The target is a ubiquitin-like domain-containing protein from unclassified Candidatus Micrarchaeota.

Target sequence: MSEFNIKVTQTTSGKEIILAVEGDYSVSSVLEVLAENLHLKDRFVLATKENKILNPDMTLEEAEIKENQELLLIPDPTGG

Starting nanobody binder (numbered sequentially, as is the target): QVQLQESGGGLVQAGGSLRLSCAASGRTSILNSMGWFRQAPGKEREFVATVHPKYGIKVYADFVKGRFTLSRDNAKNMVYLQMNSLKPEDTAVYYCGARQVIKYPGLREIIFYWGQGTQVTVSS

In silico complex, binder last:
């Protein structure tokens, strides 16, 4: 699979970052990298701009995430 | 237990290009990410780009806007930053940085490793 960019906006800060990913990467691996990069202490989820939460067990390809997709990093509404 | 060595900085005209290199040595298997940060005079050090050695995911700051490309050579524990379309506001000391995440029950500890920095100066 080829590498492509996605943009992630952390809703709590408005901070935007770009990730270079491949379609066979899991949503959970993206979340782990974001947590480490942004020093996140709480649980977070990725969602589309339409606020549809991505299943962490899916690959990016399975979740239909494409080049230049914009995603939101949102605090987990369930709290655990 | 980890040493980082930068190279490739210098003076370049606006619109020009530079390639920064960072070599990691020592106990590099403990690292969770490697990449580049920069600090301009009178400003706080800011994130530029990192790569997670295990997952291969690269993260770029928004201001990069496709002008910089991070690449790596895992076998040599090297990361590179190709900087194109350089602007005077890119003038800064560029630091190679690496992170180790240590997990305990209920908490995480993050240890940073830094190189000495390499000056990039972009003249107009």
């Amino acid at each position: 699979m080829s590498e492509f960019n996605i943009k992630v906006t952390q809703t709590t800060s408005g901070k935007e970052i770009i990730l270079a990913v491949e379609g066979d990467y899991s949503v959970s691996s993206v979340l782990e990298v974001l947590a480490e990069n942004l020093h996140l202490k709480d649980r977070f989820v990725l969602a589309t701009k339409e606020n549809k939460i991505l299943n962490p067990d899916m690959t990016l390809e399975e979740a239909e995430i494409k080049e230049n997709q914009e995603l939101l990093l949102i605090p987990d509404p369930t709290g655990g | 237990q980890v040493q980082l060595q930068e190279s490739g900085g210098g003076l370049v005209q606006a619109g020009g290009s530079l390639r920064l290199s960072c070599a990691a040595s020592g106990r590099t298997s403990i690292l969770n990410s490697m990449g580049w940060f920069r600090q301009a005079p009178g400003k706080e050090r800011e994130f530029v780009a990192t790569v997670h050695p295990k997952y291969g995911i690269k993260v770029y700051a928004d201001f990069v806007k496709g002008r910089f490309t991070l690449s790596r050579d895992n076998a040599k524990n090297m990361v590179y930053l190709q900087m194109n379309s350089l602007k005077p506001e890119d003038t800064a000391v560029y630091y190679c940085g690496a992170r180790q995440v240590i997990k305990y029950p209920g908490l995480r500890e993050i240890i940073f490793y830094w190189g000495q920095g390499t000056q990039v100066t972009v003249s107009s």

All structures and binding effects described here come from computer prediction, not laboratory measurement.

## Design 1

The first substitutions in the binder are N32H+G56D+I57D+R99N. I57 nestles among target L19, V21, Y25, S29, V30 and V33. R99 hydrogen-bonds to target E36's backbone, while N32 and G56 make only glancing contact.

The binder's predicted hold loosens sharply, and no reliable pose emerges. Burying aspartate in a hydrophobic patch is a plausible cause. The starting sequence remains the baseline.

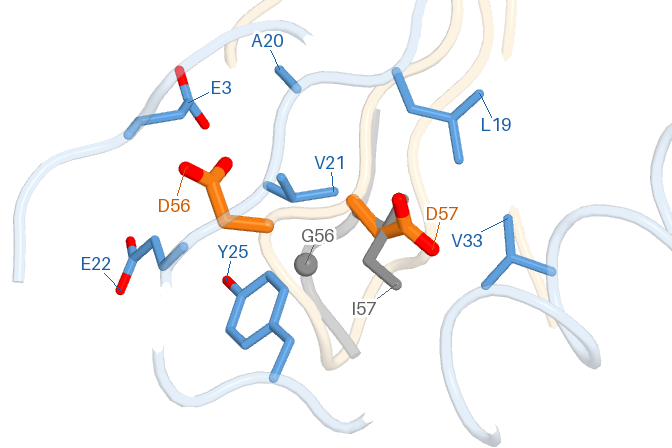
I57D and G56D laid onto the earlier pose near target L19, V21, Y25 and V33, with old side chains gray, new ones orange and target residues blue. Here and below, any dashes link polar atoms that lie close in one sampled model; some don't hold up in repeat predictions, and the text doesn't count them.

## Design 2

Y55F+K58Y alters CDR2. Y55 lies against target S29, E32 and V33, hydrogen-bonding to E32 and Y25. K58 forms a salt bridge with target E3 and pairs backbones with A20.

Predicted recognition is far better, making this the baseline. F55 keeps the packing and Y58 the backbone pairing. The other bonds go, but binder S33 and H52 gain hydrogen bonds to target E36 and N37, respectively, suggesting a better fit along the helix.

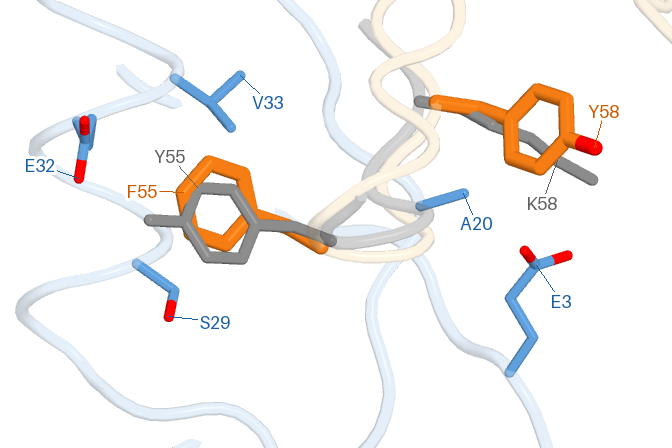
Y55F and K58Y near target E3, A20, E32 and V33.

## Design 3

Next comes Y58W+R99I+R108L+F112Y. Y58 pairs with target A20, R99 now bonds to target E36 and N37, R108 grazes target A35 and L40, and F112 rests on target H39.

Predicted affinity falls far below the baseline, with no dependable pose. No single cause can be separated out.

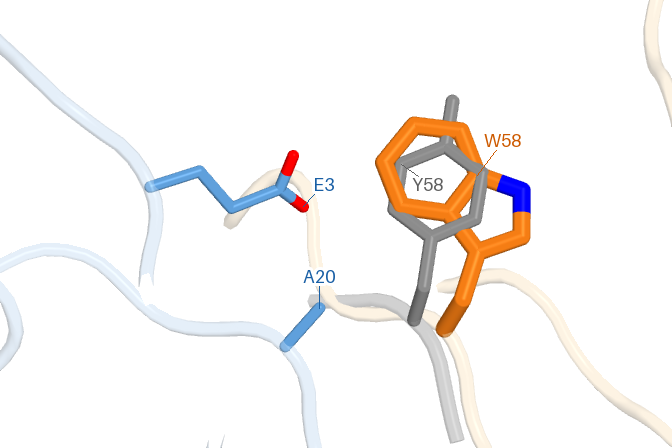
Y58W near target E3 and A20.

## Design 4

Y58K+I110L restores lysine opposite target A20 and changes I110, which contacts target E36 and H39.

Once these are introduced, the modelled interaction weakens greatly. K58 regains its salt bridge, but L110 only brushes target H39, and the recently gained S33 and H52 bonds disappear. Those losses may outweigh the recovered charge pair.

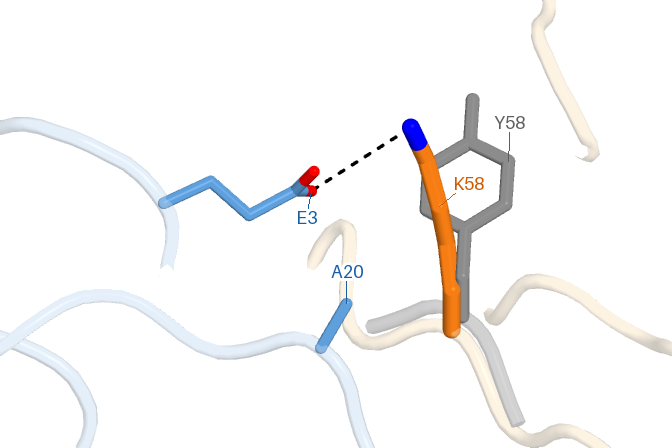
Y58K near target E3 and A20.

## Design 5

F55Y+Y58F moves a hydroxyl between two rings: F55, against target S29, E32 and V33, and Y58, paired with target A20.

The predicted effect is strongly unfavorable. Both positions keep the same contacts, which leaves the drop unexplained.

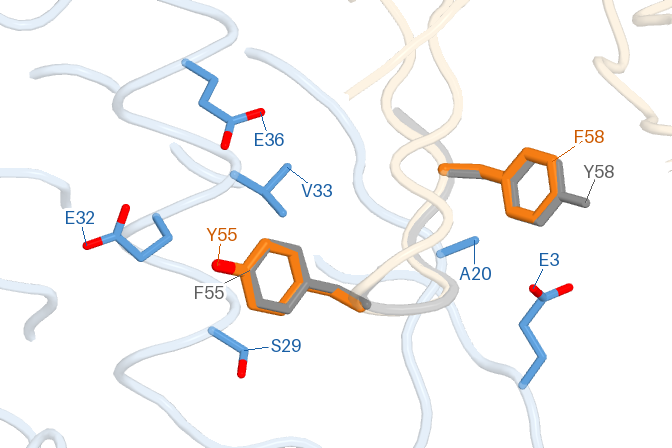
F55Y and Y58F near target A20, S29, E32 and V33.

## Design 6

N32D+F55Y+Y58K+R99W reverts both CDR2 substitutions and changes two neighbors of target E36: N32, which skims it, and R99, its salt-bridge partner.

With these installed, the binder is predicted to be far inferior, and its placement is uncertain. Adding an acid near target E36 while removing a positive charge may contribute.

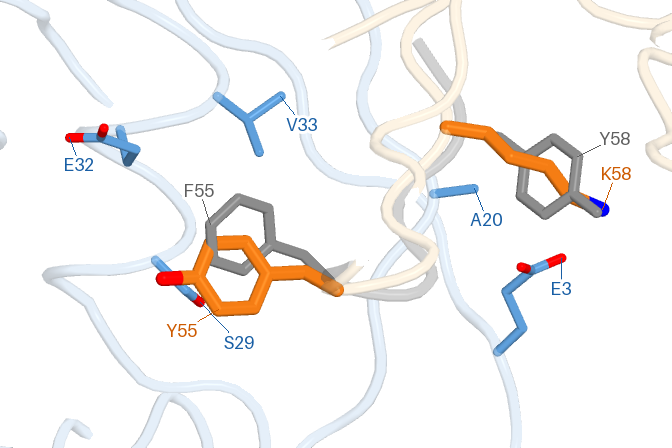
F55Y and Y58K near target E3, A20, E32 and V33.

## Design 7

F55Y+Y58K+R99W+P105Y repeats the reversions and the replacement of R99, and changes P105, which has no steady target contact.

The predicted hold loosens greatly, again without a trustworthy pose. N32 is intact here, so N32D is not needed for such a decline.

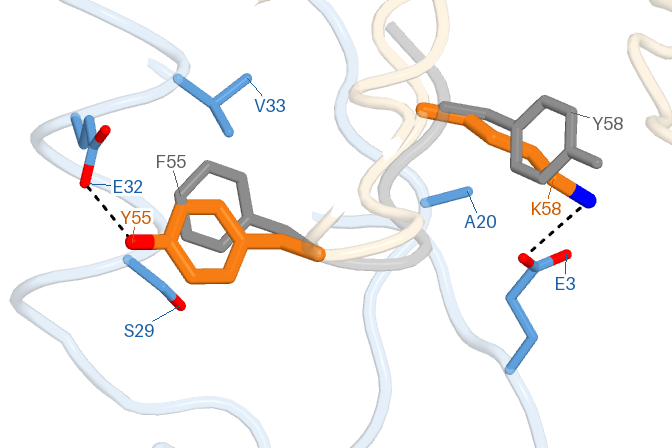
F55Y and Y58K beside target E3, A20, S29 and E32.

## Design 8

N32S+S33V+F55Y+G56E spans CDR1 and CDR2. N32 and S33 face target E36, with S33 hydrogen-bonded to it. F55 lies on the target helix, and G56's backbone bonds to target Y25.

Predicted recognition is much poorer, and the pose is unresolved. Valine cannot supply serine's side-chain bond, and glutamate may crowd the space glycine leaves.

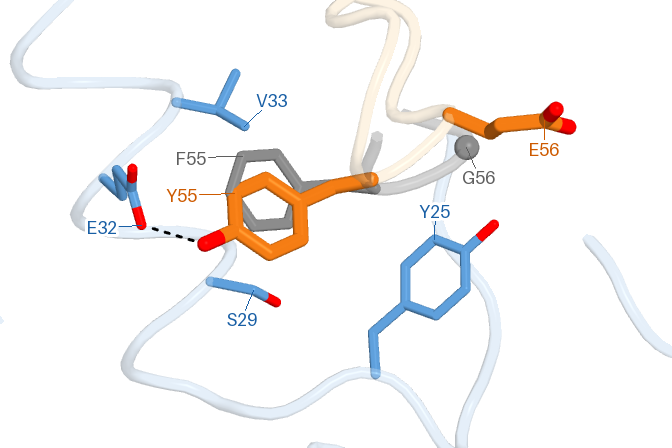
F55Y and G56E near target Y25, S29, E32 and V33.

## Design 9

S33T+G56L revisits the residues bonded to target E36 and Y25, respectively.

Computed affinity declines steeply, with no reliable placement. Threonine keeps a hydroxyl, so suspicion falls on losing glycine's small size and backbone freedom, though neither substitution is tested alone.

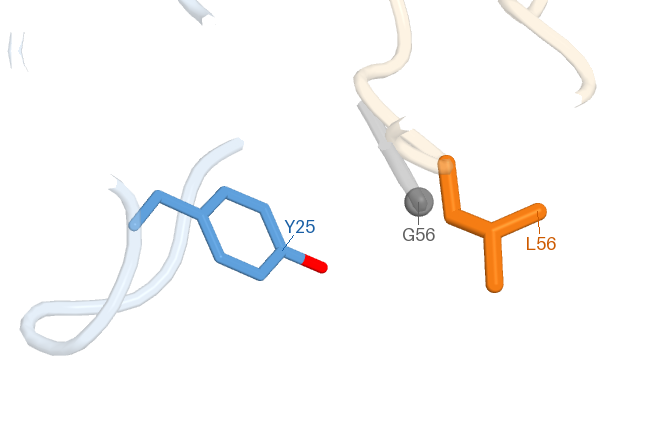
G56L beside target Y25.

## Design 10

F55Y+R99F+R108P+F112Y changes residues along the target helix and the loop after it: F55 at target V33, R99 at E36 and N37, R108 near L40, and F112 at H39.

The modelled interaction weakens greatly and yields no convincing pose. Proline might distort CDR3, but the cause is uncertain.

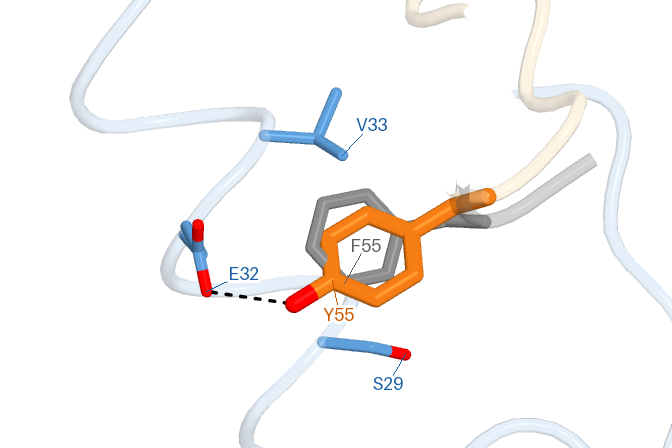
F55Y near target S29, E32 and V33.

## Design 11

R99K+I110E alters R99, bonded to target E36 and N37, and I110, resting against target E36 and H39.

The prediction is strongly unfavorable. K99 bonds only to target E36's backbone, E110 hydrogen-bonds to target H39, and binder S33 and H52 lose hydrogen bonds. An acid probably suits the neighborhood of E36 less than isoleucine does.

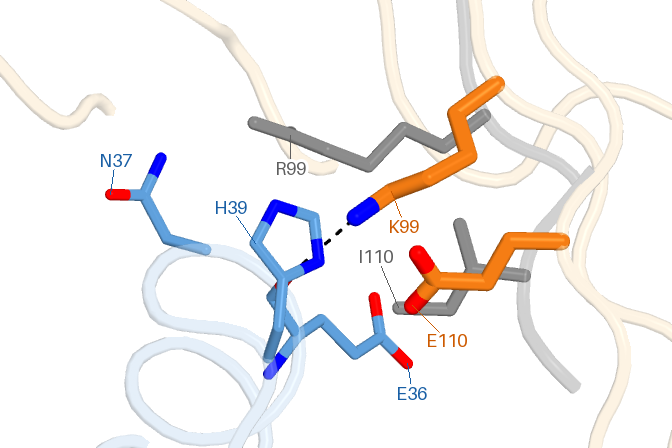
R99K and I110E near target E36, N37 and H39.

## Design 12

F55L+G56P+Y58E+R108P replaces F55 on the target helix, G56 and Y58, whose backbones bond to target Y25 and A20, and the lightly engaged R108.

The result is predicted to be a far inferior binder, lacking a dependable pose. Prolines restrict the backbone, and E58 could repel target E3.

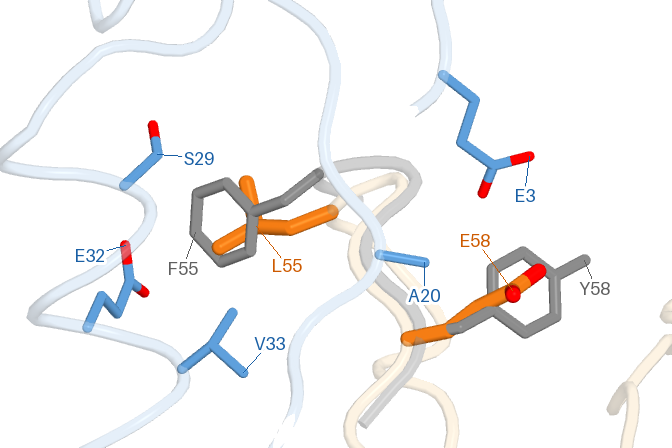
Y58E and F55L near target E3, A20, E32 and V33.

## Design 13

P53L+F55Y+Y58K+L107E reverts the residues facing the target helix and A20, and changes P53 and L107, neither of which steadily contacts the target.

The predicted hold tightens, and this becomes the baseline. Y55 again hydrogen-bonds to target E32, and K58 bridges to target E3. L53 and E107 make no steady contact, yet they are the only differences from the start. The pair may act through loop shape.

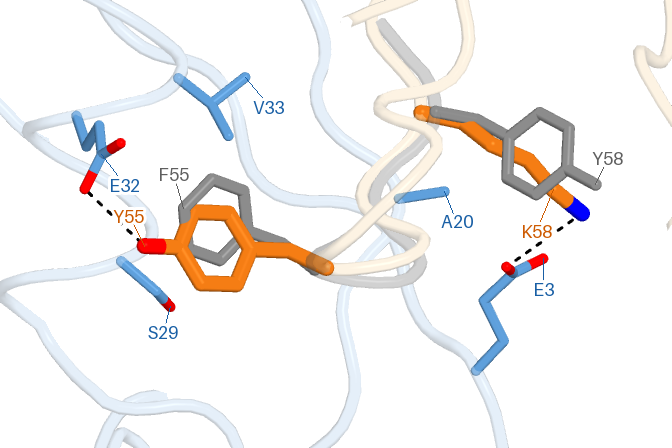
F55Y and Y58K with target E3, A20, S29 and E32.

## Design 14

H52R+Y55R changes H52, which touches target V33 and bonds to E36, and Y55, which lies against target S29 and E32.

Predicted recognition is poorer. R52 forms salt bridges with target E32 and E36, but R55 offers only a backbone bond to target Y25, and binder I57 loses contact with target L19, V21 and S29. The charge pairs apparently do not repay the lost packing.

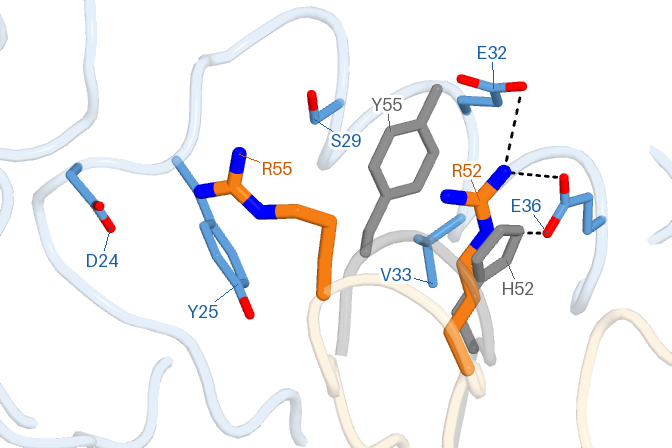
Y55R and H52R near target Y25, E32, V33 and E36.

## Design 15

R99F+K103E+P105G+F112Y reworks CDR3. R99 hydrogen-bonds to target N37, K103 bridges to target E32, P105 makes no steady contact, and F112 rests on target H39.

Predicted affinity improves, giving a new baseline. F99 lies against target E36, and Y112 adds a hydrogen bond to H39, while E103 and G105 have no steady partners. Binder N32 replaces H52 in bonding to target E36. The rings may explain the gain, but both also appear in design 10, so context matters.

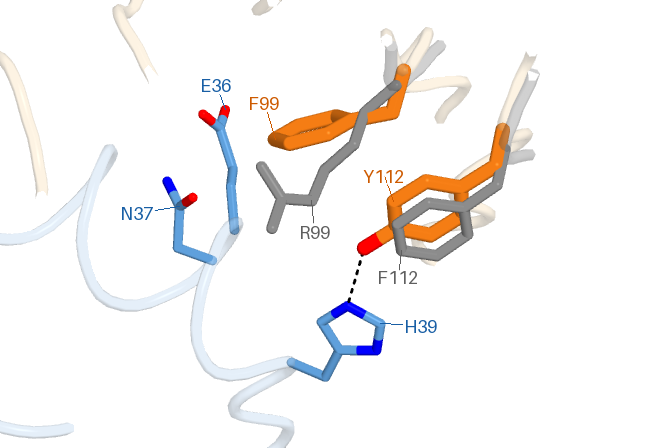
R99F and F112Y near target E36, N37 and H39.

## Design 16

Y55R+F99V removes two rings: Y55, against target S29, E32 and V33, and F99, against target E36.

The modelled interaction weakens markedly. R55 bridges to target E32 but loses V33, and V99 has no steady contact. Reduced packing at either site could be responsible.

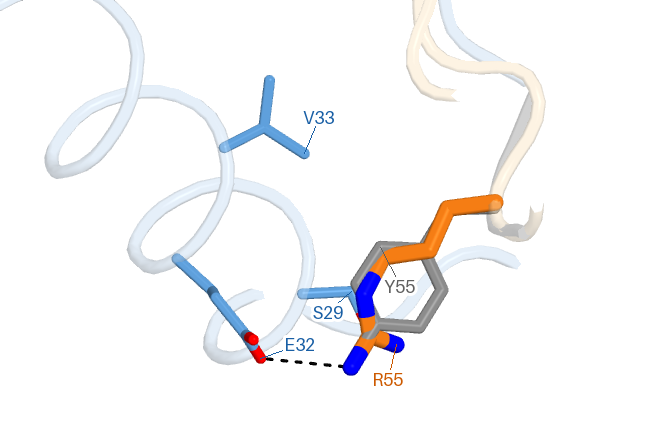
Y55R near target S29, E32 and V33.

## Design 17

H52N+Y55I+I57L+K58P targets CDR2. H52, Y55 and I57 all touch target V33, while K58 binds target E3 and A20.

The predicted effect is strongly unfavorable, with no credible pose. Proline lacks the backbone NH used in strand pairing, and the other substitutions may disturb the fit around target V33.

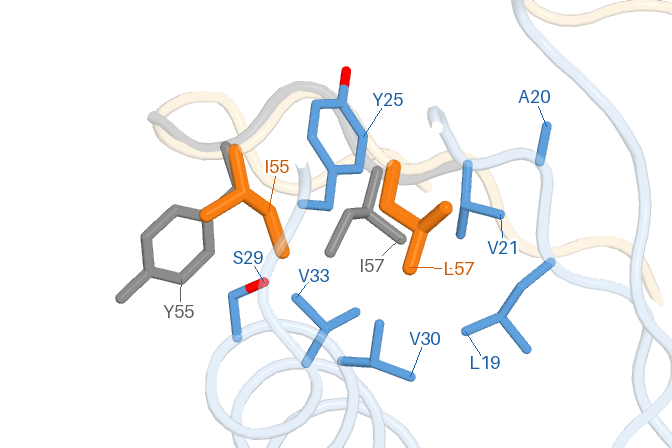
I57L and Y55I laid onto the earlier pose near target Y25, S29, V30 and V33.

## Design 18

S29G+F99W+Y104E+I110L changes F99 and I110, both against target E36, plus binder S29 and Y104, which lack steady contacts.

The binder is predicted to be about equivalent, so the baseline stays. W99 hydrogen-bonds to target E36 and touches N37, perhaps offsetting L110's lighter contact. Tryptophan is thus tolerated here, despite the results of designs 6 and 7.

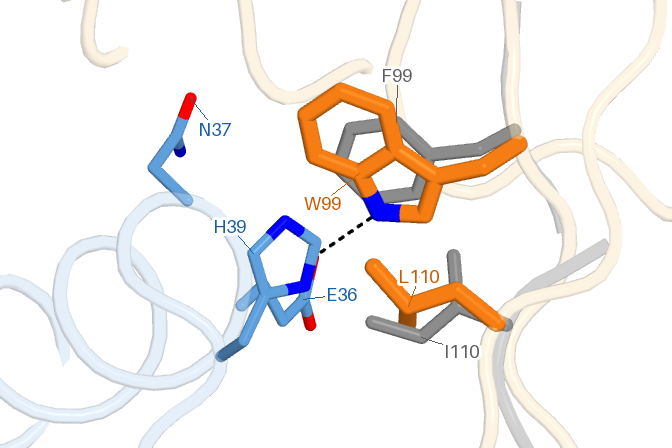
F99W and I110L near target E36, N37 and H39.

## What the predictions favor

Design 15 is the best overall, with a confidently modelled interface and far better predicted binding than the start. It carries P53L+R99F+K103E+P105G+L107E+F112Y.

Final sequence: QVQLQESGGGLVQAGGSLRLSCAASGRTSILNSMGWFRQAPGKEREFVATVHLKYGIKVYADFVKGRFTLSRDNAKNMVYLQMNSLKPEDTAVYYCGAFQVIEYGGEREIIYYWGQGTQVTVSS

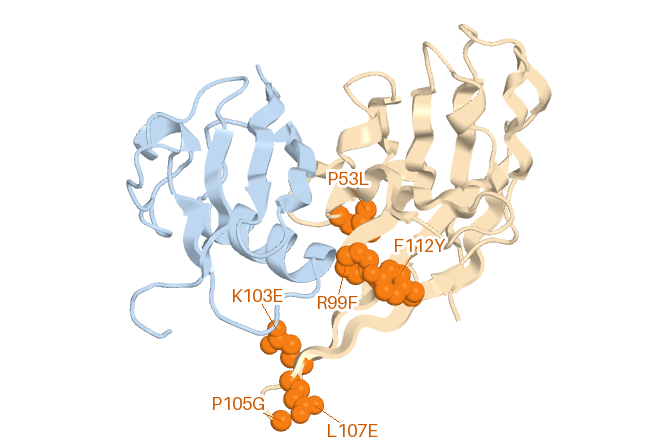
The final complex, with the target pale blue, the binder pale orange and side chains that differ from the start as orange spheres.

The predictions favor a CDR2 that packs around target V33, using H52, an aromatic residue at 55 and hydrophobic I57, with glycine retained at 56. The backbones of binder 58 and 60 pair with target A20 and I18. Lysine at 58 adds a salt bridge to target E3, though tyrosine also serves in one background.

Further along, binder N32 and T50 hydrogen-bond to target E36 and N37. The best design places an aromatic ring at 99 and isoleucine at 110 against target E36, and tyrosine at 112 against target H39.

The predictions argue against replacing G56, putting acids at 57 or 110, adding prolines at 56, 58 or 108, and trading the ring at 55 for arginine. Since every design changes several residues, these preferences remain inferences about combinations.